Client: What is the starting design, and how does it sit on its target?

The target is a bAvd-like domain-containing protein from Candidatus Moranbacteria: MPKTDQLPIYLKLWLLLKYSYKMTGNFPRNHKHTIGQDLLNLGWQCIDLIFIINSADNEKKNGSIKQLSLKFDQLKMRFRMVAETEIISPKQLAHIYENYLYPIGDQIGSWQKWAIEEEAKSINNKTINNDADNI

The starting design is a 74-residue minibinder: MERDFEERLDQQIEAVLRQLKDPEAREELFRLLAEEEEAAEAEGTDDGRDTARFLRRLAERFRRIIARNPELRR

Backbone model:
């Protein structure tokens, strides 16, 4: 993945978190510091994982991107839960999916596909170099 | 809450810039920020205008951090 491909993920997650701070600030008091805080924490954990992924060698990023994908699934579940319990409306949930969750999910998927290719490329390079040395 | 968001965002800005030393990557960052700002403004809502202001300030902060760090100006 070119280094710029993770920028849309950062940006959309930052925007999602900005939106989520405003959204959870409007939650009833008994939900703000429970499910609301849990949702915000999961969002920041996704961002923290991007930093970890970017610090890893390219051929080792796939494992960390899997962790990001799982964390993002948990975050999506939290948004669905607050809608199912009527803390937010179905229309608000649809807005969140269309503007943030769908684009982020697509970008994580693209990043993971690239990382799988980088991992495979690293293995092939080792095989090729070993064969050349044995000539 | 929102103060917490901005403080954590500031830490992320420096981390992103240290990973985006390539001038082409930085141009793409600023192009993306401008595109998202335009889209947010076009929503015509208070939330959209708020988002556009945030993105504008974010671009300004990226530029300021680049200007202050000689190793980032290559």
């Amino acid at each position: 993945m070119p280094k710029t491909d993770q920028l849309p993920i950062y940006l959309k997650l930052w925007l999602l978190l900005k939106y989520s701070y405003k959204m959870t600030g409007n939650f009833p008091r008994n939900h703000k510091h429970t499910i609301g805080q849990d949702l915000l924490n999961l969002g920041w954990q996704c961002i923290d994982l991007i930093f970890i992924i970017n610090s890893a060698d390219n051929e080792k990023k796939n494992g960390s991107i899997k962790q990001l994908s799982l964390k993002f699934d948990q975050l999506k579940m939290r948004f669905r839960m607050v809608a199912e319990t009527e803390i937010i409306s179905p229309k608000q949930l649809a807005h969140i999916y269309e503007n943030y969750l769908y684009p982020i999910g697509d970008q994580i998927g693209s990043w993971q596909k690239w990382a799988i290719e980088e991992e495979a490329k690293s293995i092939n390079n080792k095989t090729i170099n070993n064969d050349a040395d044995n000539i | 809450m929102e103060r917490d968001f901005e403080e954590r965002l500031d830490q992320q800005i420096e981390a992103v810039l240290r990973q985006l030393k390539d001038p082409e990557a930085r141009e793409e960052l600023f192009r993306l920020l401008a595109e998202e700002e335009e889209a947010a403004e076009a929503e015509g809502t208070d939330d959209g205008r708020d988002t556009a202001r945030f993105l504008r300030r974010l671009a300004e902060r990226f530029r300021r951090i680049i200007a202050r760090n000689p190793e980032l100006r290559r």

Consultant: Three binder helices lie against a helical face of the target. The first runs past the target's Tyr21, Trp44, Trp14 and Phe51, the second covers its Leu7 and Leu11, and the third meets its Trp14, Leu15 and Lys18. Every structure and effect on binding described here is computed rather than measured.

Client: Is a candidate with valine in place of the binder's Phe5 and lysine in place of Leu9 predicted to keep its affinity?

Consultant: No, predicted affinity falls sharply. In the parent sequence, Phe5 rests against the target's Leu17, Lys18, Tyr21 and Trp44, and Leu9 against its Trp14. The candidate has no reliable docked arrangement. Shrinking one hydrophobic side chain and charging another probably undermines this patch, though their effects cannot be separated.

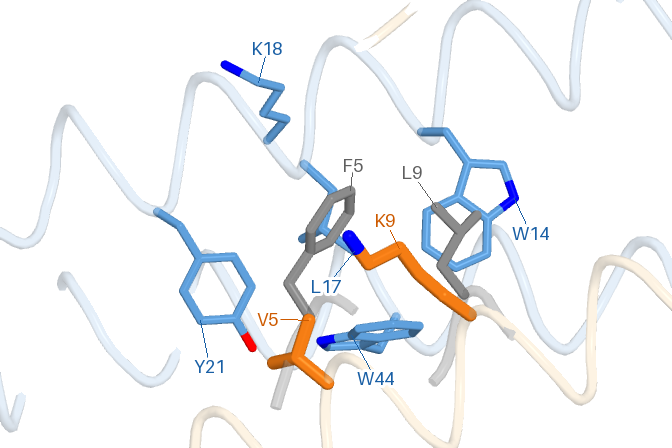
Valine in place of Phe5 and lysine in place of Leu9 are shown with target Trp14, Leu17, Lys18, Tyr21 and Trp44, with old side chains gray, new ones orange and target residues blue. These views use one predicted model apiece and draw its polar contacts as dashes; a bond that most other predictions lack is treated as absent in the text.

Client: Is the binder improved by lysine in place of Asp50?

Consultant: It appears not; predicted binding hardly changes. Asp50, on the third helix, only grazes the target's Lys18, while lysine sits near the like charge of its Lys22. Small packing gains elsewhere may offset any repulsion. The parent sequence stays.

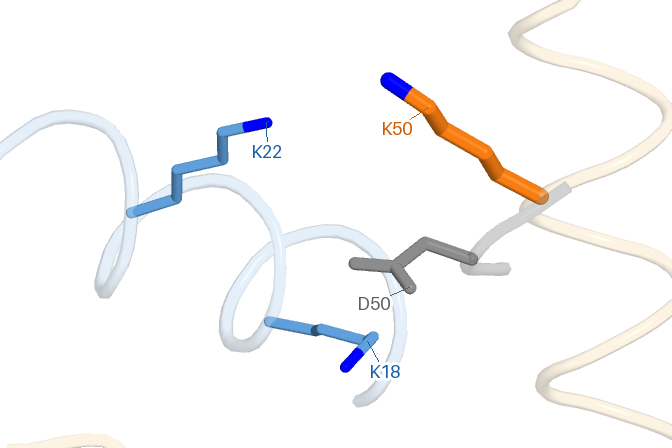
Lysine in place of Asp50 is shown with target Lys18 and Lys22.

Client: Tell me whether valine in place of Glu2, with tyrosine in place of Leu58, gains or loses predicted affinity.

Consultant: It loses a great deal in the model. Valine gives up Glu2's contact with the target's Tyr21. Tyrosine keeps Leu58's packing on the target's Trp14 and adds hydrogen bonds to that residue and Tyr10. However, the binder's Val16 and Phe62 leave Trp14, and its Asp4 loses a hydrogen bond to Tyr21. New hydrogen bonds need not mean a better fit.

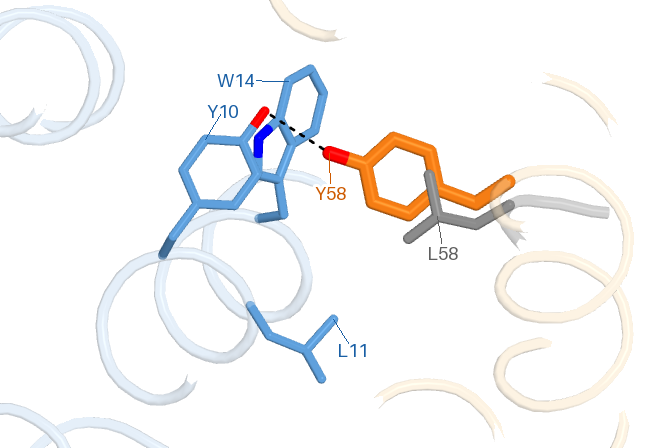
Tyrosine in place of Leu58 is shown with target Tyr10, Leu11 and Trp14.

Client: Are arginine in place of Asp4 and methionine in place of Leu58 tolerated in the predictions?

Consultant: Yes, with computed affinity about unchanged, so the parent sequence stays. Arginine loses Asp4's hydrogen bond to the target's Tyr21 and finds no lasting partner. Methionine, flexible and nonpolar, lies against the target's Trp14 as leucine does.

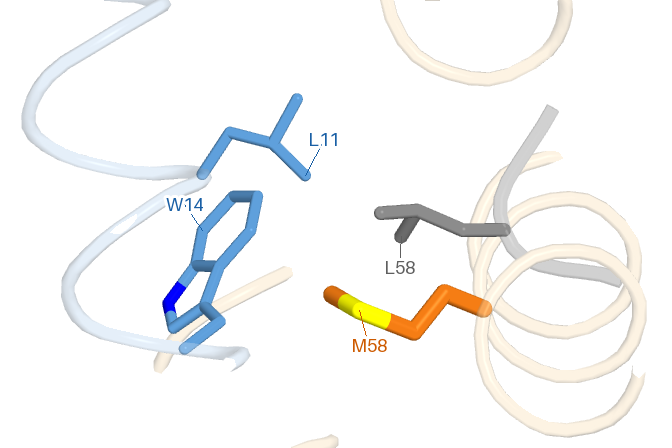
Methionine in place of Leu58 is shown with target Leu11 and Trp14.

Client: Is the binder improved by tyrosine in place of Leu58 alone?

Consultant: It appears not; predicted binding worsens. Tyrosine still touches the target's Trp14, so the contacts offer little explanation. Perhaps a rigid, polar-tipped ring fits less well than leucine or methionine. The loss is smaller than with valine in place of Glu2 included, suggesting that replacement also costs something there.

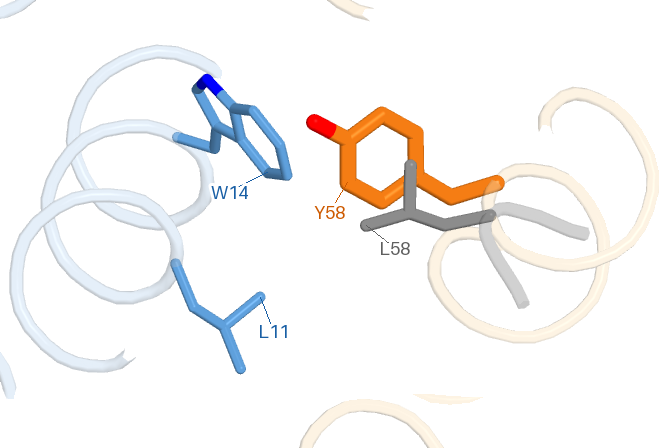
Tyrosine in place of Leu58 is shown with target Leu11 and Trp14.

Client: Does tryptophan in place of Leu9 gain or lose predicted affinity?

Consultant: It loses affinity in the model. Both side chains meet the target's Trp14, but with tryptophan the binder's Val16 slips off that ring and its Phe5 leaves the target's Lys18. The extra bulk probably displaces the first helix.

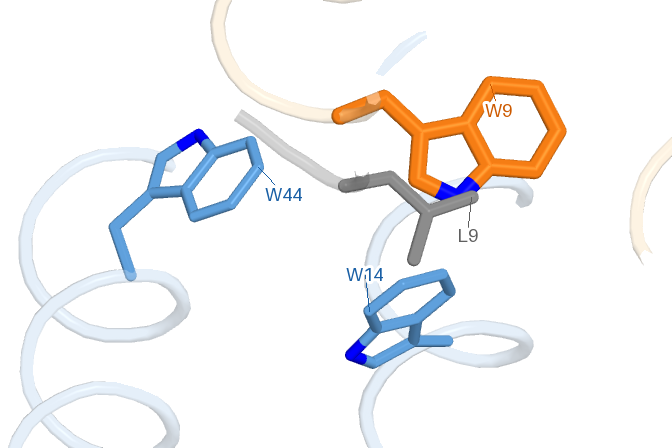
Tryptophan in place of Leu9 is shown with target Trp14 and Trp44.

Client: Is isoleucine in place of Val16 tolerated without loss of predicted affinity?

Consultant: Yes, computed affinity holds steady. Isoleucine keeps valine's contacts with the target's Tyr10 and Trp14 and also reaches its Phe51. The extra carbon seems to fit without clear benefit, so valine remains.

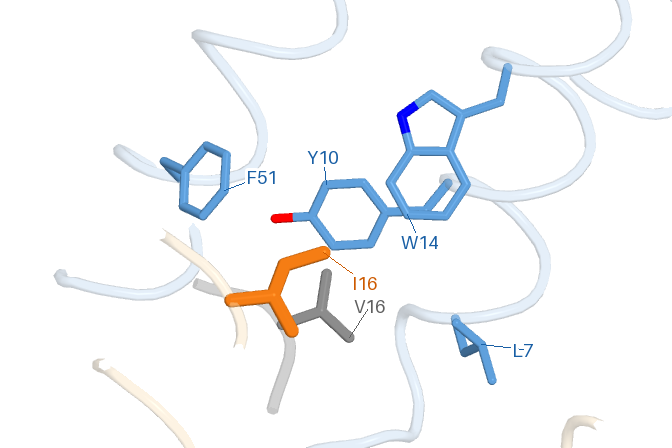
Isoleucine in place of Val16 is shown with target Leu7, Tyr10, Trp14 and Phe51.

Client: Is the binder improved by tyrosine in place of Phe5?

Consultant: It appears not; predicted binding is much the same. The ring keeps its contacts with the target's Leu17, Lys18, Tyr21 and Trp44, and adds a hydrogen bond to the backbone of its Trp14. That bond may only repay the cost of taking a hydroxyl out of water. Phenylalanine stays.

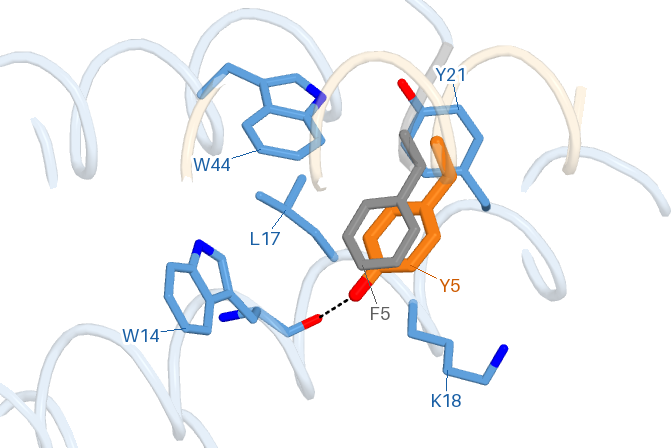
Tyrosine in place of Phe5 is shown with target Trp14, Leu17, Lys18, Tyr21 and Trp44.

Client: Tell me whether isoleucine in place of Arg8 gains or loses predicted affinity.

Consultant: The prediction is a loss. Both residues touch the target's Trp44, but the binder's Asp4 loses its hydrogen bond to the target's Tyr21. Arginine's long, positively charged side chain may suit an aromatic face better than a short, branched one does.

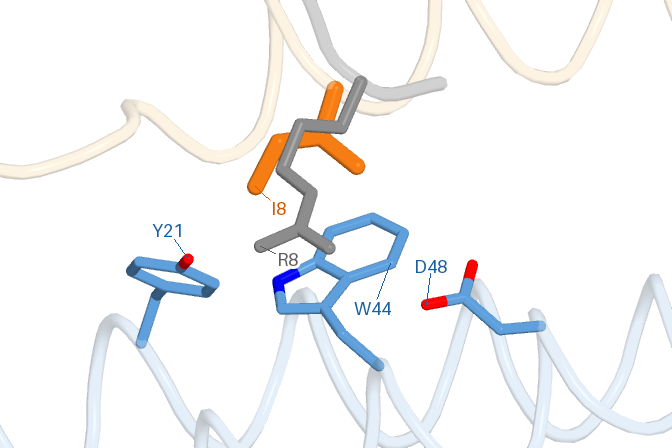
Isoleucine in place of Arg8 is shown with target Tyr21, Trp44 and Asp48.

Client: Does the model tolerate glutamine in place of Leu32?

Consultant: Yes, with predicted affinity about level. On the second helix, Leu32 covers the target's Leu7, Pro8 and Leu11, whereas glutamine keeps only Leu7. Either that packing matters little or small gains elsewhere compensate. The parent sequence is still the starting design.

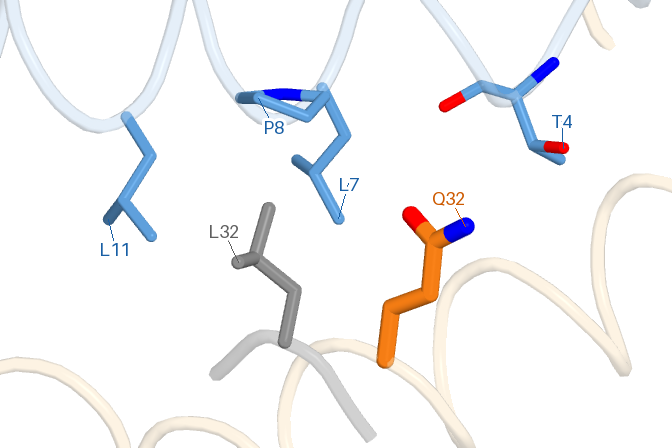
Glutamine in place of Leu32 is shown with target Thr4, Leu7, Pro8 and Leu11.

Client: Is the binder improved by glutamate in place of Asp47?

Consultant: It appears so; predicted binding strengthens. Asp47, on the third helix, has no consistent contact with the target. Glutamate lies against the target's Tyr19 and hydrogen-bonds to its His95. The charge is the same, so the added reach is the likely reason. This candidate becomes the parent sequence.

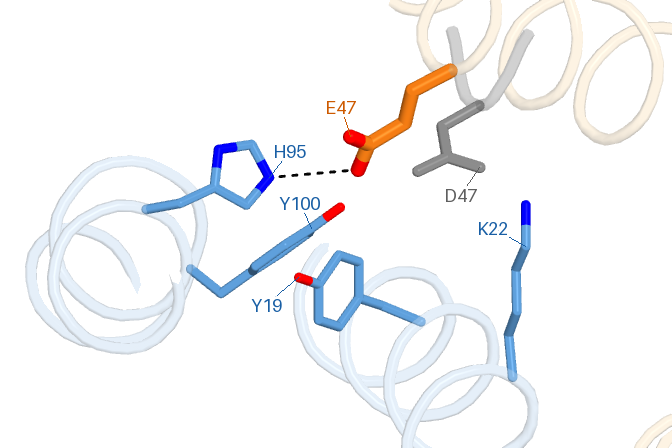
Glutamate in place of Asp47 is shown with target Tyr19, Lys22, His95 and Tyr100.

Client: Does glutamine in place of Ala15, with asparagine in place of Thr51, gain or lose predicted affinity?

Consultant: It gains affinity in the model. Glutamine touches the target's Phe51, as alanine does. Thr51 just brushes the target's Leu15, whereas asparagine settles against it and hydrogen-bonds to the target's Lys18 and Tyr100. Those bonds are a plausible cause, but neither replacement is seen alone. Both join the parent sequence.

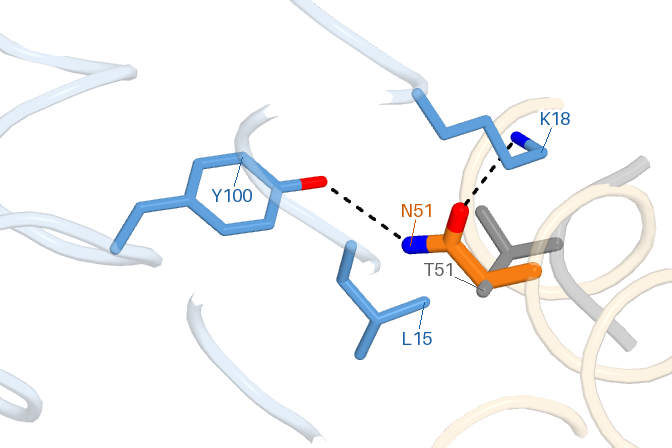
Asparagine in place of Thr51 is shown with target Leu15, Lys18 and Tyr100.

Client: Is tryptophan in place of Glu36 tolerated without loss of predicted affinity?

Consultant: Yes, and computed affinity even improves. In the current parent sequence, this second-helix glutamate offers only a salt bridge to the target's Lys12. Tryptophan spreads across the target's Pro8, Leu11, Lys12 and Leu15, and covering that largely nonpolar surface probably outweighs the lost charge pair. The binder's Arg8 and Gln12 also gain hydrogen bonds. This replacement is carried forward.

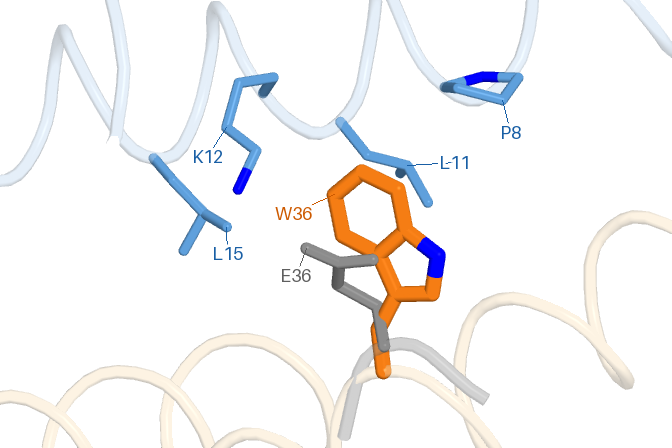
Tryptophan in place of Glu36 is shown with target Pro8, Leu11, Lys12 and Leu15.

Client: Is the binder improved by arginine in place of Gln12 and valine in place of Glu28?

Consultant: It appears not; predicted binding barely moves. Gln12 hydrogen-bonds to the target's Trp14, Asp48 and Trp44 backbone. Arginine trades these for a salt bridge to Asp48, keeping the packing on the target's Trp44 and Phe51 but not Ile47. Valine touches the target's Thr4 as Glu28 does. The exchange may be roughly even, and neither replacement is kept.

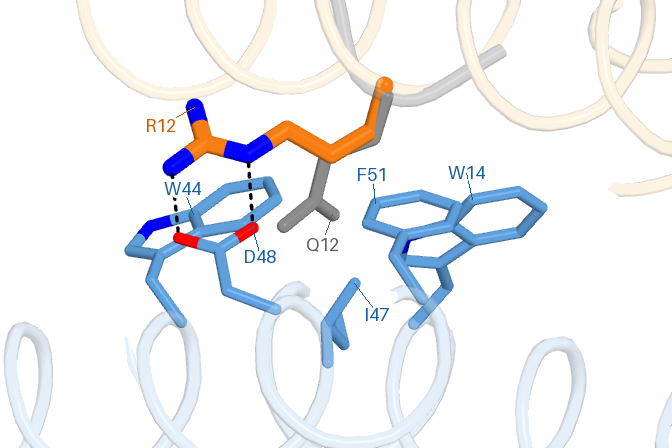
Arginine in place of Gln12 is shown with target Trp14, Trp44, Ile47, Asp48 and Phe51.

Client: Tell me whether tyrosine in place of Ile13 gains or loses predicted affinity.

Consultant: It is predicted to lose affinity. Ile13 now rests on the target's Trp14, while tyrosine makes no stable contact. The binder's Arg8 and Gln12 also lose hydrogen bonds to the target's Asn41 and Trp44 backbone, respectively. The larger ring may unsettle this stretch of helix, and isoleucine stays.

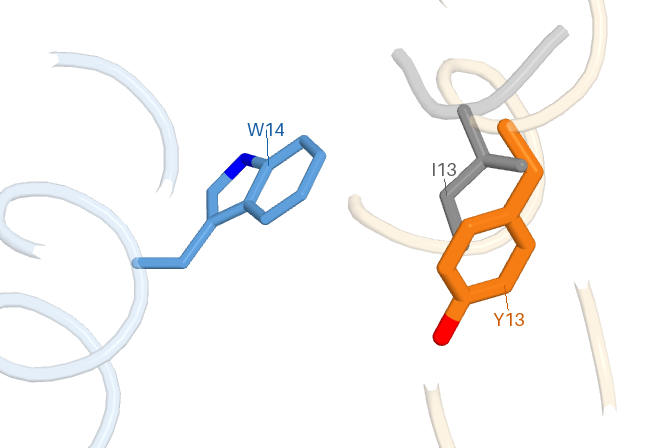
Tyrosine in place of Ile13 is shown with target Trp14.

Client: Are glycine in place of Val16 and isoleucine in place of Glu28 tolerated in the predictions?

Consultant: No, computed affinity drops. In this parent sequence, Val16 nestles among the target's Tyr10, Trp14 and Phe51, while glycine scarcely reaches Phe51. Isoleucine keeps Glu28's contact with the target's Thr4 and adds Leu7. Glycine is the likelier cause, since it removes packing and tends to destabilize helices, but the pair leaves that unproven.

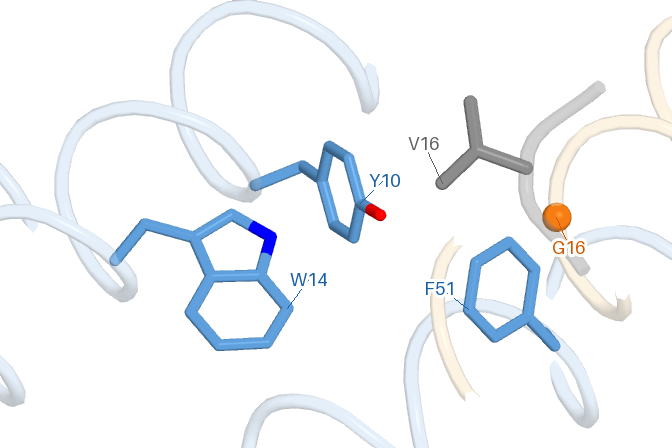
Glycine in place of Val16 is shown with target Tyr10, Trp14 and Phe51.

Client: Which design is best overall?

Consultant: The one combining glutamine in place of Ala15, tryptophan in place of Glu36, glutamate in place of Asp47 and asparagine in place of Thr51. It is predicted to bind far better than the starting design, with a confidently modelled interface.

Its sequence is: MERDFEERLDQQIEQVLRQLKDPEAREELFRLLAEWEEAAEAEGTDEGRDNARFLRRLAERFRRIIARNPELRR

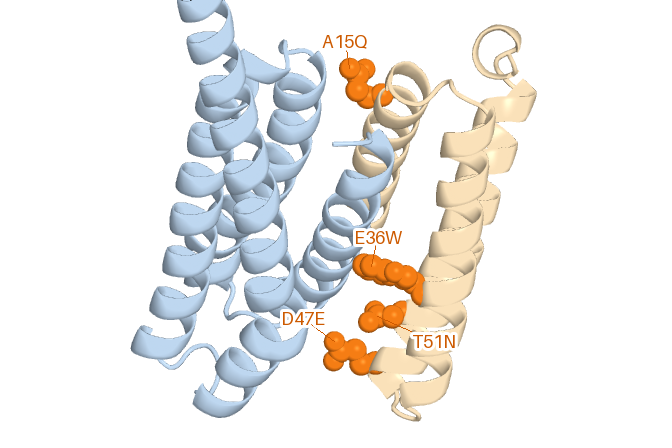
The final complex is shown with the target pale blue, the binder pale orange and side chains that differ from the start as orange spheres.

Client: What does this target want from a binder?

Consultant: The predictions favor a snug hydrophobic surround for the target's Trp14, supplied by the binder's Leu9, Ile13, Val16, Phe54, Leu58 and Phe62. On the binder's first helix, they favor an aromatic ring at position 5, arginine over isoleucine at 8, and a long polar side chain at 12.

Further out, they favor tryptophan at binder position 36 over the target's nonpolar patch, and glutamate at 47 to reach the target's Tyr19 and His95. Asparagine at 51, bonding to the target's Lys18 and Tyr100, is favored together with glutamine at 15. Binder positions 32 and 50 look more permissive.

They argue against bulky rings at binder positions 9, 13 and 58. Less certainly, because the evidence comes from paired replacements, they also discourage shrinking position 5, charging position 9 or removing the side chain at 16.